# Minibinder design against a Burkholderiaceae helix-turn-helix protein

The target is a helix-turn-helix protein from Burkholderiaceae.

Target sequence: MSLHHENIAWRFEIPGLKKIVLLAITRNAHLTTLEGFITHQRLSHECGVSESAARKFVAELERDGYFVRMRVPGRGVQYRLTLPQGEPRA

Starting binder: MSPEHKRMIAEVRADMARMIREHREQMRREGGPDAPERTRRFFRFLGEDFGEFMRDIEAAEAAQ

The two are predicted to dock like this:
Amino acid sequence: MSLHHENIAWRFEIPGLKKIVLLAITRNAHLTTLEGFITHQRLSHECGVSESAARKFVAELERDGYFVRMRVPGRGVQYRLTLPQGEPRA
Amino acid sequence: MSPEHKRMIAEVRADMARMIREHREQMRREGGPDAPERTRRFFRFLGEDFGEFMRDIEAAEAAQ
Repeated sequence: MSLHHENIAWRFEIPGLKKIVLLAITRNAHLTTLEGFITHQRLSHECGVSESAARKFVAELERDGYFVRMRVPGRGVQYRLTLPQGEPRA
Repeated sequence: MSPEHKRMIAEVRADMARMIREHREQMRREGGPDAPERTRRFFRFLGEDFGEFMRDIEAAEAAQ
């Protein structure tokens, strides 16, 4: 049972396809550091959504506080999960 | 199974239904020749994540 924070992601009320991207991001993160690296192309491939949708949803999820993005040189998204501590669902 | 766990499962299933509808619409709009492969990956990903969610539920039920 190594995916505790991924199951927490299921509890957030997120509409539609944006949720699958959050699930992918939480699945990809290290269990202990909560950090990960993934490209938008990889997200698109794994989730079966378009790359433009993946880019949009990553920006929205970052804005909404589900992770912070580390601005390091290189390709892709370097991030750490922060997951909001509010009520995931009523 | 507890009422709380039944509710959680129902919510996840409802979320999946909405995700499936939206994915179908995205594939109609912009899926292109790769739409069948993208659809297979989408359902595989959902199945894997739902499976892990259900394993967590089953573990919680076993601990009760």

All structures and effects on binding described here are computed, based on a model's assessment of the interface, and none is measured.

## Trial 1

Two mutations change the binder's second helix: phenylalanine 42 to glutamine and aspartate 56 to glutamate. Phe42 rests against the target's Leu17 and Ile20, and Asp56 hydrogen-bonds to its Asn7.

The variant is predicted to bind far more weakly, and the model cannot place it reliably. Putting a polar amide against a hydrophobic patch is a plausible cause, though the mutations are not separated.

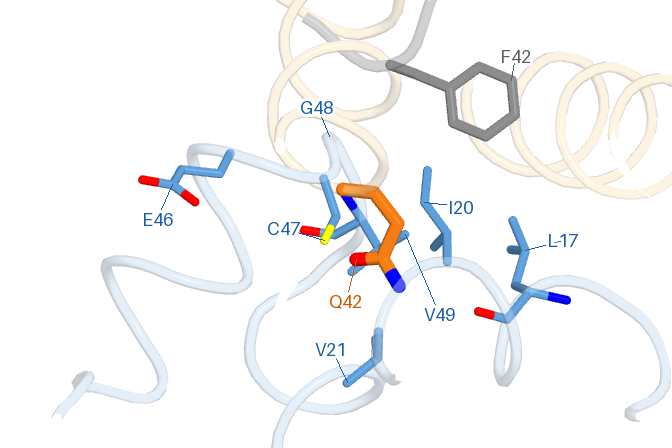
Phenylalanine 42 to glutamine near the target's Leu17 and Ile20, with the old side chain gray, the new one orange and target residues blue. Here and below, any dashes link polar atoms that lie close in one sampled model; some don't hold up in repeat predictions, and the text doesn't count them.

## Trial 2

In the second helix, arginine 38 to serine replaces a side chain that lies against target Gly48.

This variant is predicted to bind much worse and has no dependable docking position. Serine may be too short to reach that target loop.

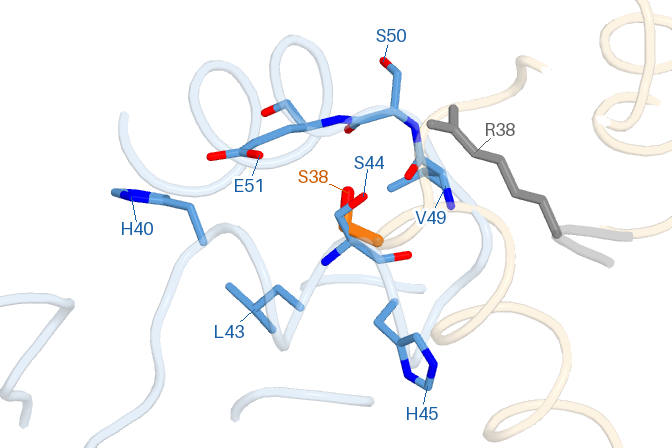
Arginine 38 to serine near the target's His45, Val49 and Ser50.

## Trial 3

Glutamate 30 to glutamine, in the first helix, accompanies aspartate 56 to glutamate. The original residues hydrogen-bond to target Ser50 and Asn7, respectively.

Predicted binding is about the same, and the parent sequence stays. Gln30 only grazes Ser50, while the longer Glu56 keeps the Asn7 bond and reaches target Leu3 and the His4 backbone. Gains and losses may cancel. That Glu56 is tolerated here points toward Gln42 as the problem in trial 1.

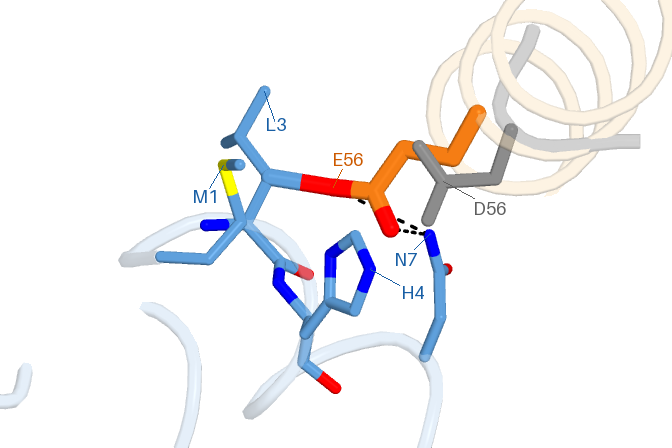
Aspartate 56 to glutamate beside the target's Leu3, His4 and Asn7.

## Trial 4

Arginine 41 to leucine and phenylalanine 45 to tryptophan both fall in the second helix. Arg41 hydrogen-bonds to target His45, and Phe45 sits against target Ile20, Leu23, Ala24 and Arg27.

The pair is predicted to bind far worse, with no trustworthy model of the complex. Tryptophan may be too bulky for its site, but either mutation could be responsible.

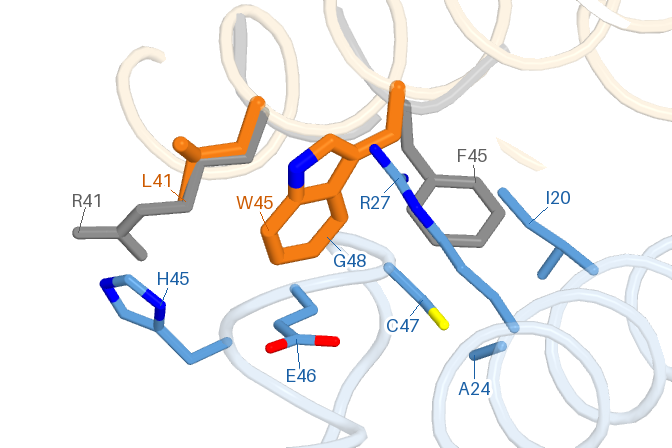
Arginine 41 to leucine and phenylalanine 45 to tryptophan near the target's Ile20, Ala24, Arg27 and His45.

## Trial 5

Arginine 41 to threonine alone replaces the binder residue that touches and hydrogen-bonds to target His45.

The model predicts essentially unchanged binding, so the mutation is not kept. Thr41 contacts target Glu46 and Gly48 instead. The His45 bond appears dispensable, which casts more suspicion on Trp45 in trial 4.

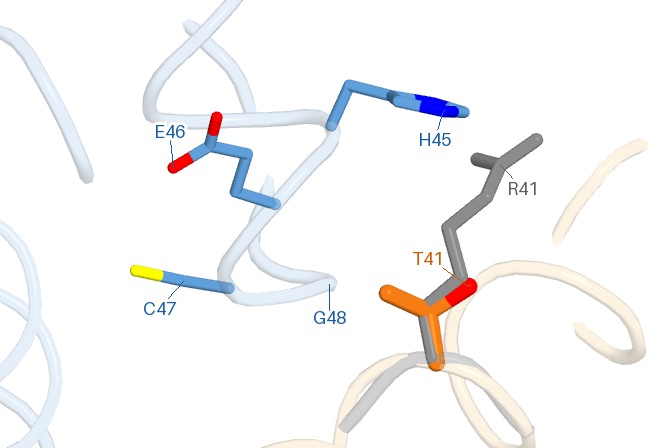
Arginine 41 to threonine beside the target's His45, Glu46 and Gly48.

## Trial 6

This trial combines histidine 23 to arginine with phenylalanine 45 to histidine. His23, in the first helix, touches target Leu17 and hydrogen-bonds to the Gly48 backbone. Phe45 occupies the site around target Ile20 and Leu23.

The binder is predicted to bind much more weakly, and its placement becomes uncertain. A smaller, polar ring probably suits the hydrophobic site poorly, and arginine may not reproduce the backbone bond.

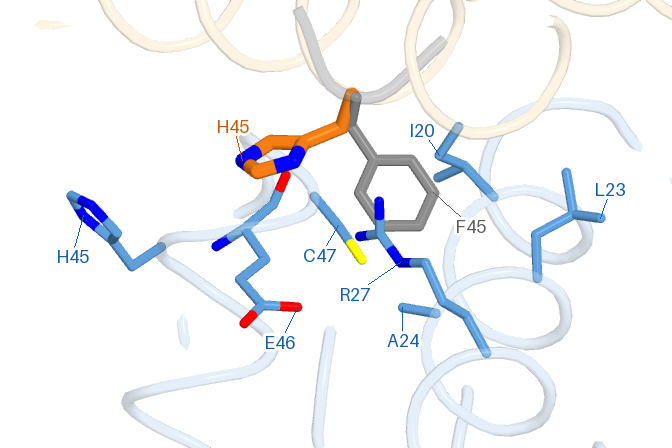
Phenylalanine 45 to histidine near the target's Ile20, Leu23, Ala24 and Arg27.

## Trial 7

The first helix receives methionine 19 to phenylalanine and glutamate 22 to phenylalanine. Met19 contacts target Trp10, Gly16, Lys19 and Ile20. Glu22 lies against target Gly16 and Leu17, hydrogen-bonding to the latter's backbone.

The result is predicted to bind far worse, with no convincing bound arrangement. Two rigid rings may crowd this surface, and phenylalanine's side chain cannot make the backbone bond.

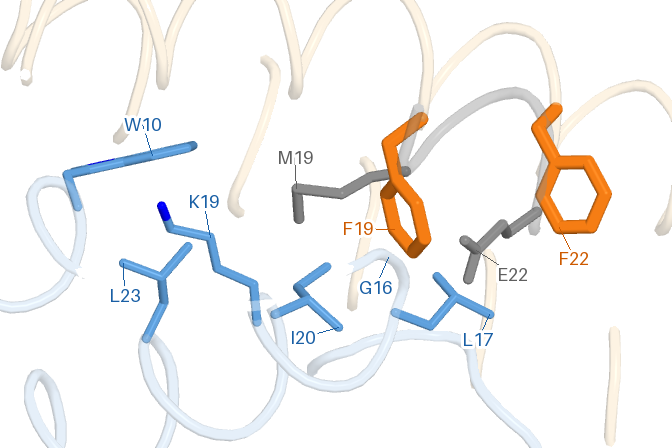
Methionine 19 to phenylalanine and glutamate 22 to phenylalanine near the target's Trp10, Gly16, Leu17 and Ile20.

## Trial 8

The mutations are glutamate 4 to lysine and aspartate 49 to asparagine. Glu4, early in the first helix, has no consistent target contact. Asp49, in the second, touches target Trp10 and forms a salt bridge with Arg27, but sits near the negatively charged Glu6.

This variant is predicted to bind far more tightly and becomes the parent sequence. Asn49 lies against Trp10 and Leu23 of the target, binder Glu52 picks up a salt bridge with Arg27, and Lys4 just brushes target Ala90. Relieving the repulsion from Glu6 is a likely explanation, although Lys4 may contribute.

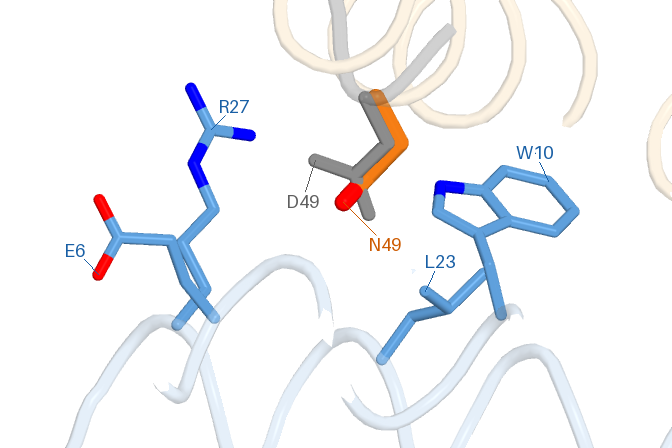
Aspartate 49 to asparagine among the target's Glu6, Trp10, Leu23 and Arg27.

## Trial 9

Methionine 19 to phenylalanine is paired with alanine 63 to proline. In the parent sequence, Met19 touches target Trp10 and Lys19, while Ala63, at the end of the second helix, scarcely meets target Met1.

The variant is predicted to bind much worse and cannot be docked with confidence. Proline could disturb the helix end, but the parallel with trial 7 suggests that a rigid ring fits position 19 poorly.

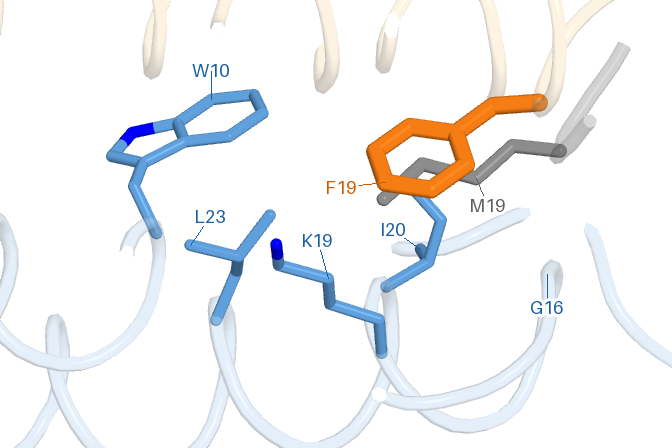
Methionine 19 to phenylalanine near the target's Trp10, Lys19 and Ile20.

## Trial 10

Glutamine 26 to leucine changes a first-helix residue that touches target Leu17 and hydrogen-bonds to the Ser50 backbone.

With leucine, the design is predicted to bind better, and the mutation is carried forward. Leu26 rests on target Val49, while binder Arg38 and Leu46 gain contact with target Ser50 and Ile20, respectively. Hydrophobic packing against valine seems to outweigh the lost hydrogen bond.

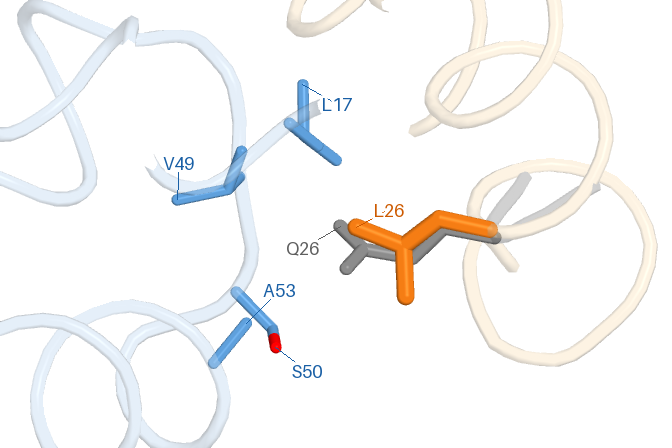
Glutamine 26 to leucine beside the target's Leu17, Val49, Ser50 and Ala53.

## Trial 11

The second helix takes phenylalanine 50 to histidine and glutamate 52 to valine. Phe50 only skims target Trp10, and Glu52 sits near the like charge of target Glu6.

Binding is predicted to be about equal, leaving the parent sequence in place. His50 remains peripheral, and Val52 hardly reaches target Glu6 and Asn7. Removing this repulsion brings no evident gain, perhaps because valine also cannot pair with target Arg27.

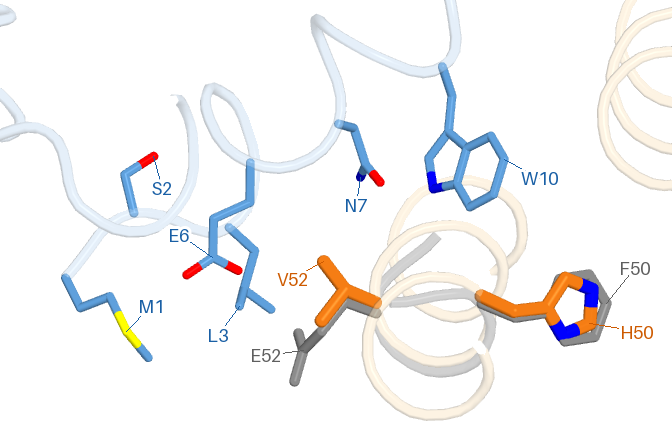
Phenylalanine 50 to histidine and glutamate 52 to valine near the target's Glu6, Asn7 and Trp10.

## Trial 12

Leucine 46 to glutamine alters a second-helix residue that leans on target Ile20.

This single mutant is predicted to bind far more weakly. Gln46 makes no lasting target contact, and two binder neighbors lose partners: Phe45 leaves target Leu23, and Asn49 leaves Trp10. Leucine probably supports the surrounding hydrophobic packing in a way the polar amide cannot.

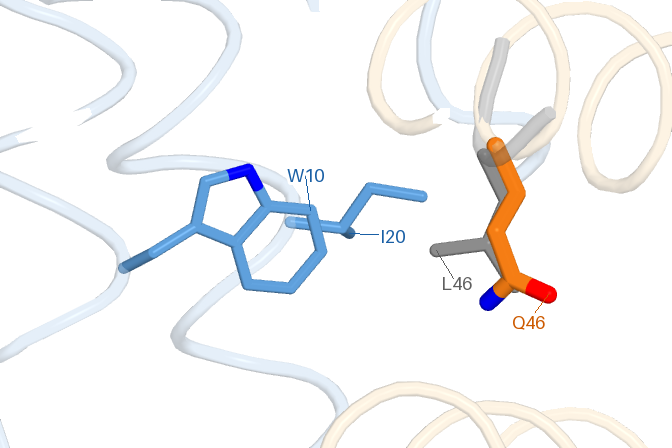
Leucine 46 to glutamine near the target's Trp10 and Ile20.

## Trial 13

Leucine 26 to methionine comes with asparagine 49 to histidine. Leu26 contacts target Val49, and Asn49 contacts target Trp10 and Leu23.

Together they give a design that is predicted to bind worse. Met26 reaches target Leu17, Val49 and Ala53, while His49 leaves Trp10 and touches Glu6, Leu23 and Arg27. Binder Met19 and Phe45 lose contact with target Ile20 and Leu23, respectively. The larger histidine may disturb central packing, though its effect is not isolated.

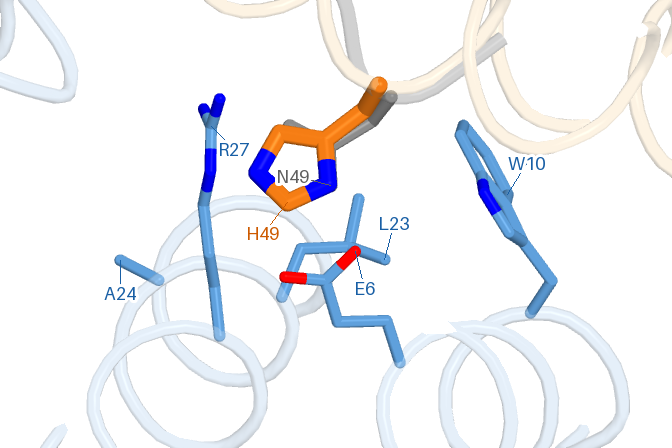
Asparagine 49 to histidine among the target's Glu6, Trp10, Leu23 and Arg27.

## Trial 14

Phenylalanine 45 to leucine is tried alone. The binder's ring now contacts target Ile20, Leu23, Ala24, Arg27, Glu46 and Cys47.

The leucine variant is predicted to bind much worse. It retains only Ile20 and Cys47 from that set. Hydrophobicity alone seems insufficient, and together with the tryptophan and histidine trials, this suggests a site matched to phenylalanine's size and shape.

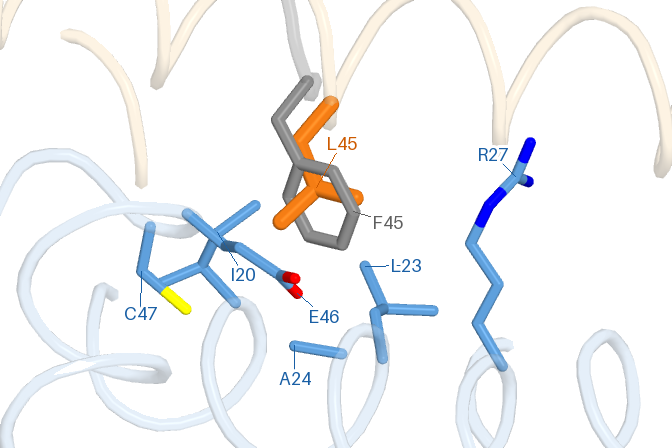
Phenylalanine 45 to leucine among the target's Ile20, Leu23, Ala24, Arg27 and Cys47.

## Trial 15

Methionine 19 to arginine is combined with arginine 55 to glutamine. Met19 lies against target Leu17, Lys19 and Ile20, whereas Arg55, in the second helix, has no regular target partner.

The variant is predicted to bind far more weakly, and no reliable complex emerges. Arg19 is the likelier cause, since it brings a positive charge to a hydrophobic patch beside the target's lysine.

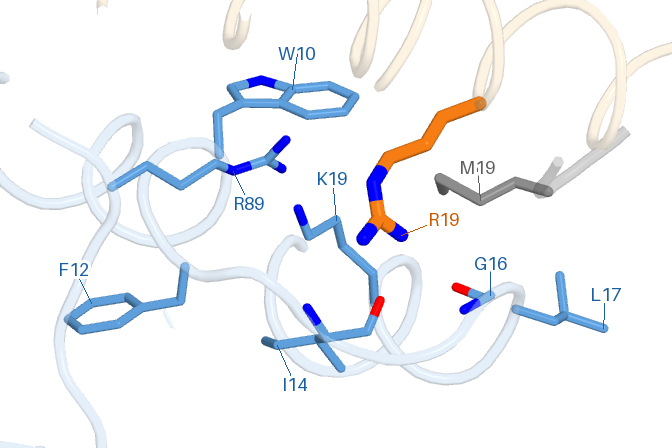
Methionine 19 to arginine near the target's Trp10, Leu17 and Lys19.

## Trial 16

Glutamate 30 to tyrosine accompanies phenylalanine 45 to leucine. Glu30 now has only slight contact with target Ser50, while Phe45 fills the site between target Ile20, Arg27 and Cys47.

This combination is predicted to bind far worse, with its position on the target unresolved. Leu45 alone is enough for a large predicted loss in trial 14, so little can be inferred about Tyr30.

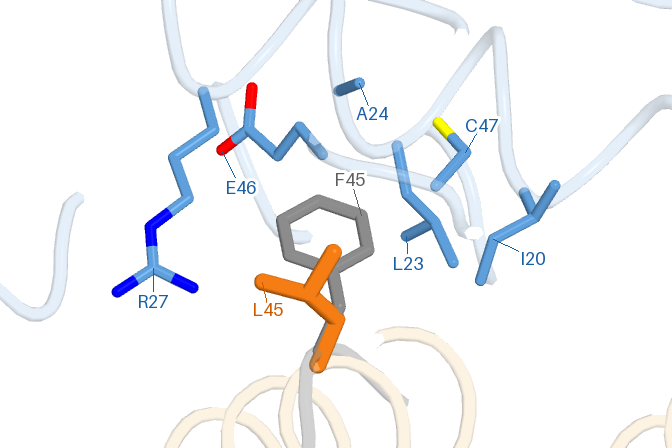
Phenylalanine 45 to leucine near the target's Ile20, Leu23, Arg27 and Cys47.

## Trial 17

The mutations are arginine 18 to serine, in the first helix, and arginine 38 to methionine. Arg18 touches target Gly16, and Arg38 lies along target Gly48 and Ser50.

The design is predicted to bind more tightly, and both mutations enter the parent sequence. Ser18 hardly contacts Gly16, while Met38 settles against Gly48 and Val49. Nearby, binder Leu26 gains target Ala53, and Glu30 hydrogen-bonds to target Ser52. Methionine may preserve the reach that serine lacks in trial 2 while suiting Val49 better, but Ser18 could share the credit.

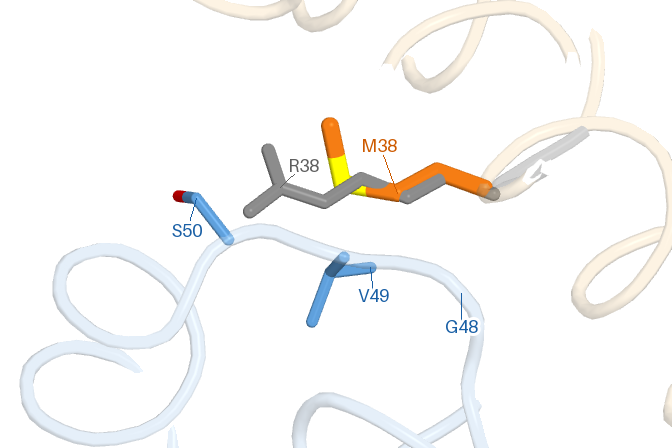
Arginine 38 to methionine beside the target's Gly48, Val49 and Ser50.

## Trial 18

Methionine 8 to leucine is paired with asparagine 49 to aspartate. Met8, in the first helix, touches target Arg11, and Asn49 touches target Trp10 and Leu23.

The variant is predicted to bind more weakly. Leu8 shifts to target Arg89 and Ala90. Asp49 regains the Arg27 salt bridge but loses Trp10 and again sits near Glu6. This fits the charge explanation from trial 8, although a second mutation is present here too.

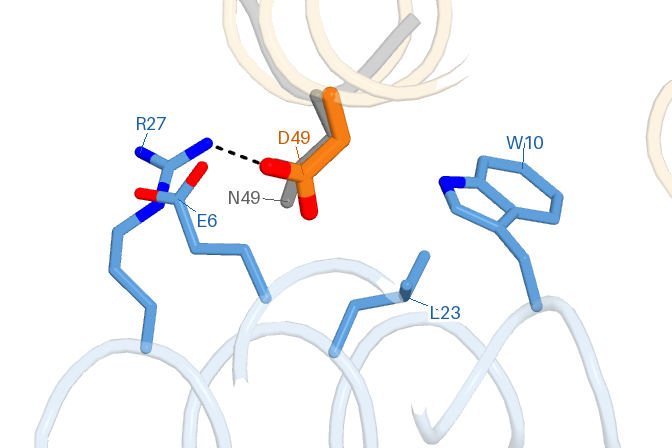
Asparagine 49 to aspartate among the target's Glu6, Trp10, Leu23 and Arg27.

## Trial 19

Glutamate 22 to aspartate shortens the binder side chain that contacts target Gly16 and Leu17 and hydrogen-bonds to the Leu17 backbone.

Predicted binding hardly changes, and the parent sequence keeps glutamate. Asp22 makes the same contacts, suggesting that either acid can serve.

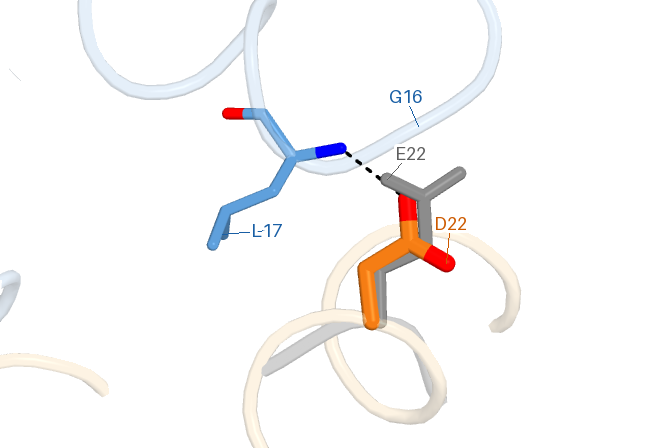
Glutamate 22 to aspartate beside the target's Gly16 and Leu17.

## The final design

The best design comes from trial 17. It carries Lys4, Ser18, Leu26, Met38 and Asn49, and is predicted to bind far better than the starting binder, with a confidently modelled interface.

Final binder: MSPKHKRMIAEVRADMASMIREHRELMRREGGPDAPEMTRRFFRFLGENFGEFMRDIEAAEAAQ

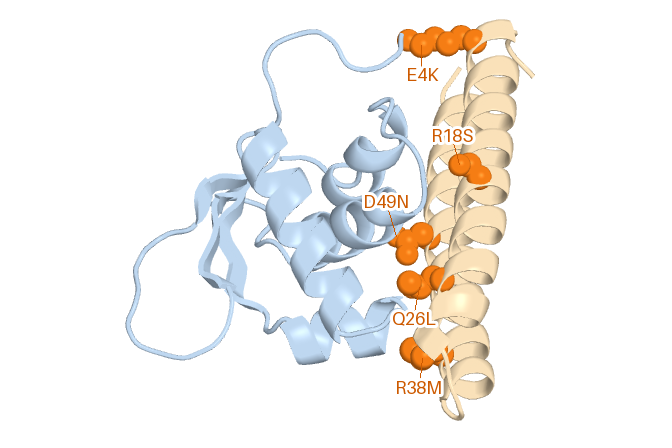
The whole final complex, with the target pale blue, the binder pale orange and side chains that differ from the start as orange spheres.

## What the target wants from a binder

The predictions favor a closely fitted hydrophobic center over the target's Trp10, Leu17, Ile20 and Leu23. Single mutations give the clearest support for phenylalanine at binder position 45 and leucine at 46. Paired mutations also point to flexible methionine at 19 and phenylalanine at 42. Polar replacements in this center, or larger rings at 19 and 45, are best avoided.

At the target's Gly48 to Ser50 loop, the predictions favor leucine at binder position 26 and a long side chain such as methionine at 38, where serine fares badly. Near target Glu6, they lean toward neutral asparagine at binder position 49 over aspartate or histidine, even though aspartate offers a salt bridge.

The binder's polar edge appears more forgiving. Either acid keeps the backbone hydrogen bond at position 22, and positions 30, 41, 52 and 56 each accept a substitution with little change in predicted binding.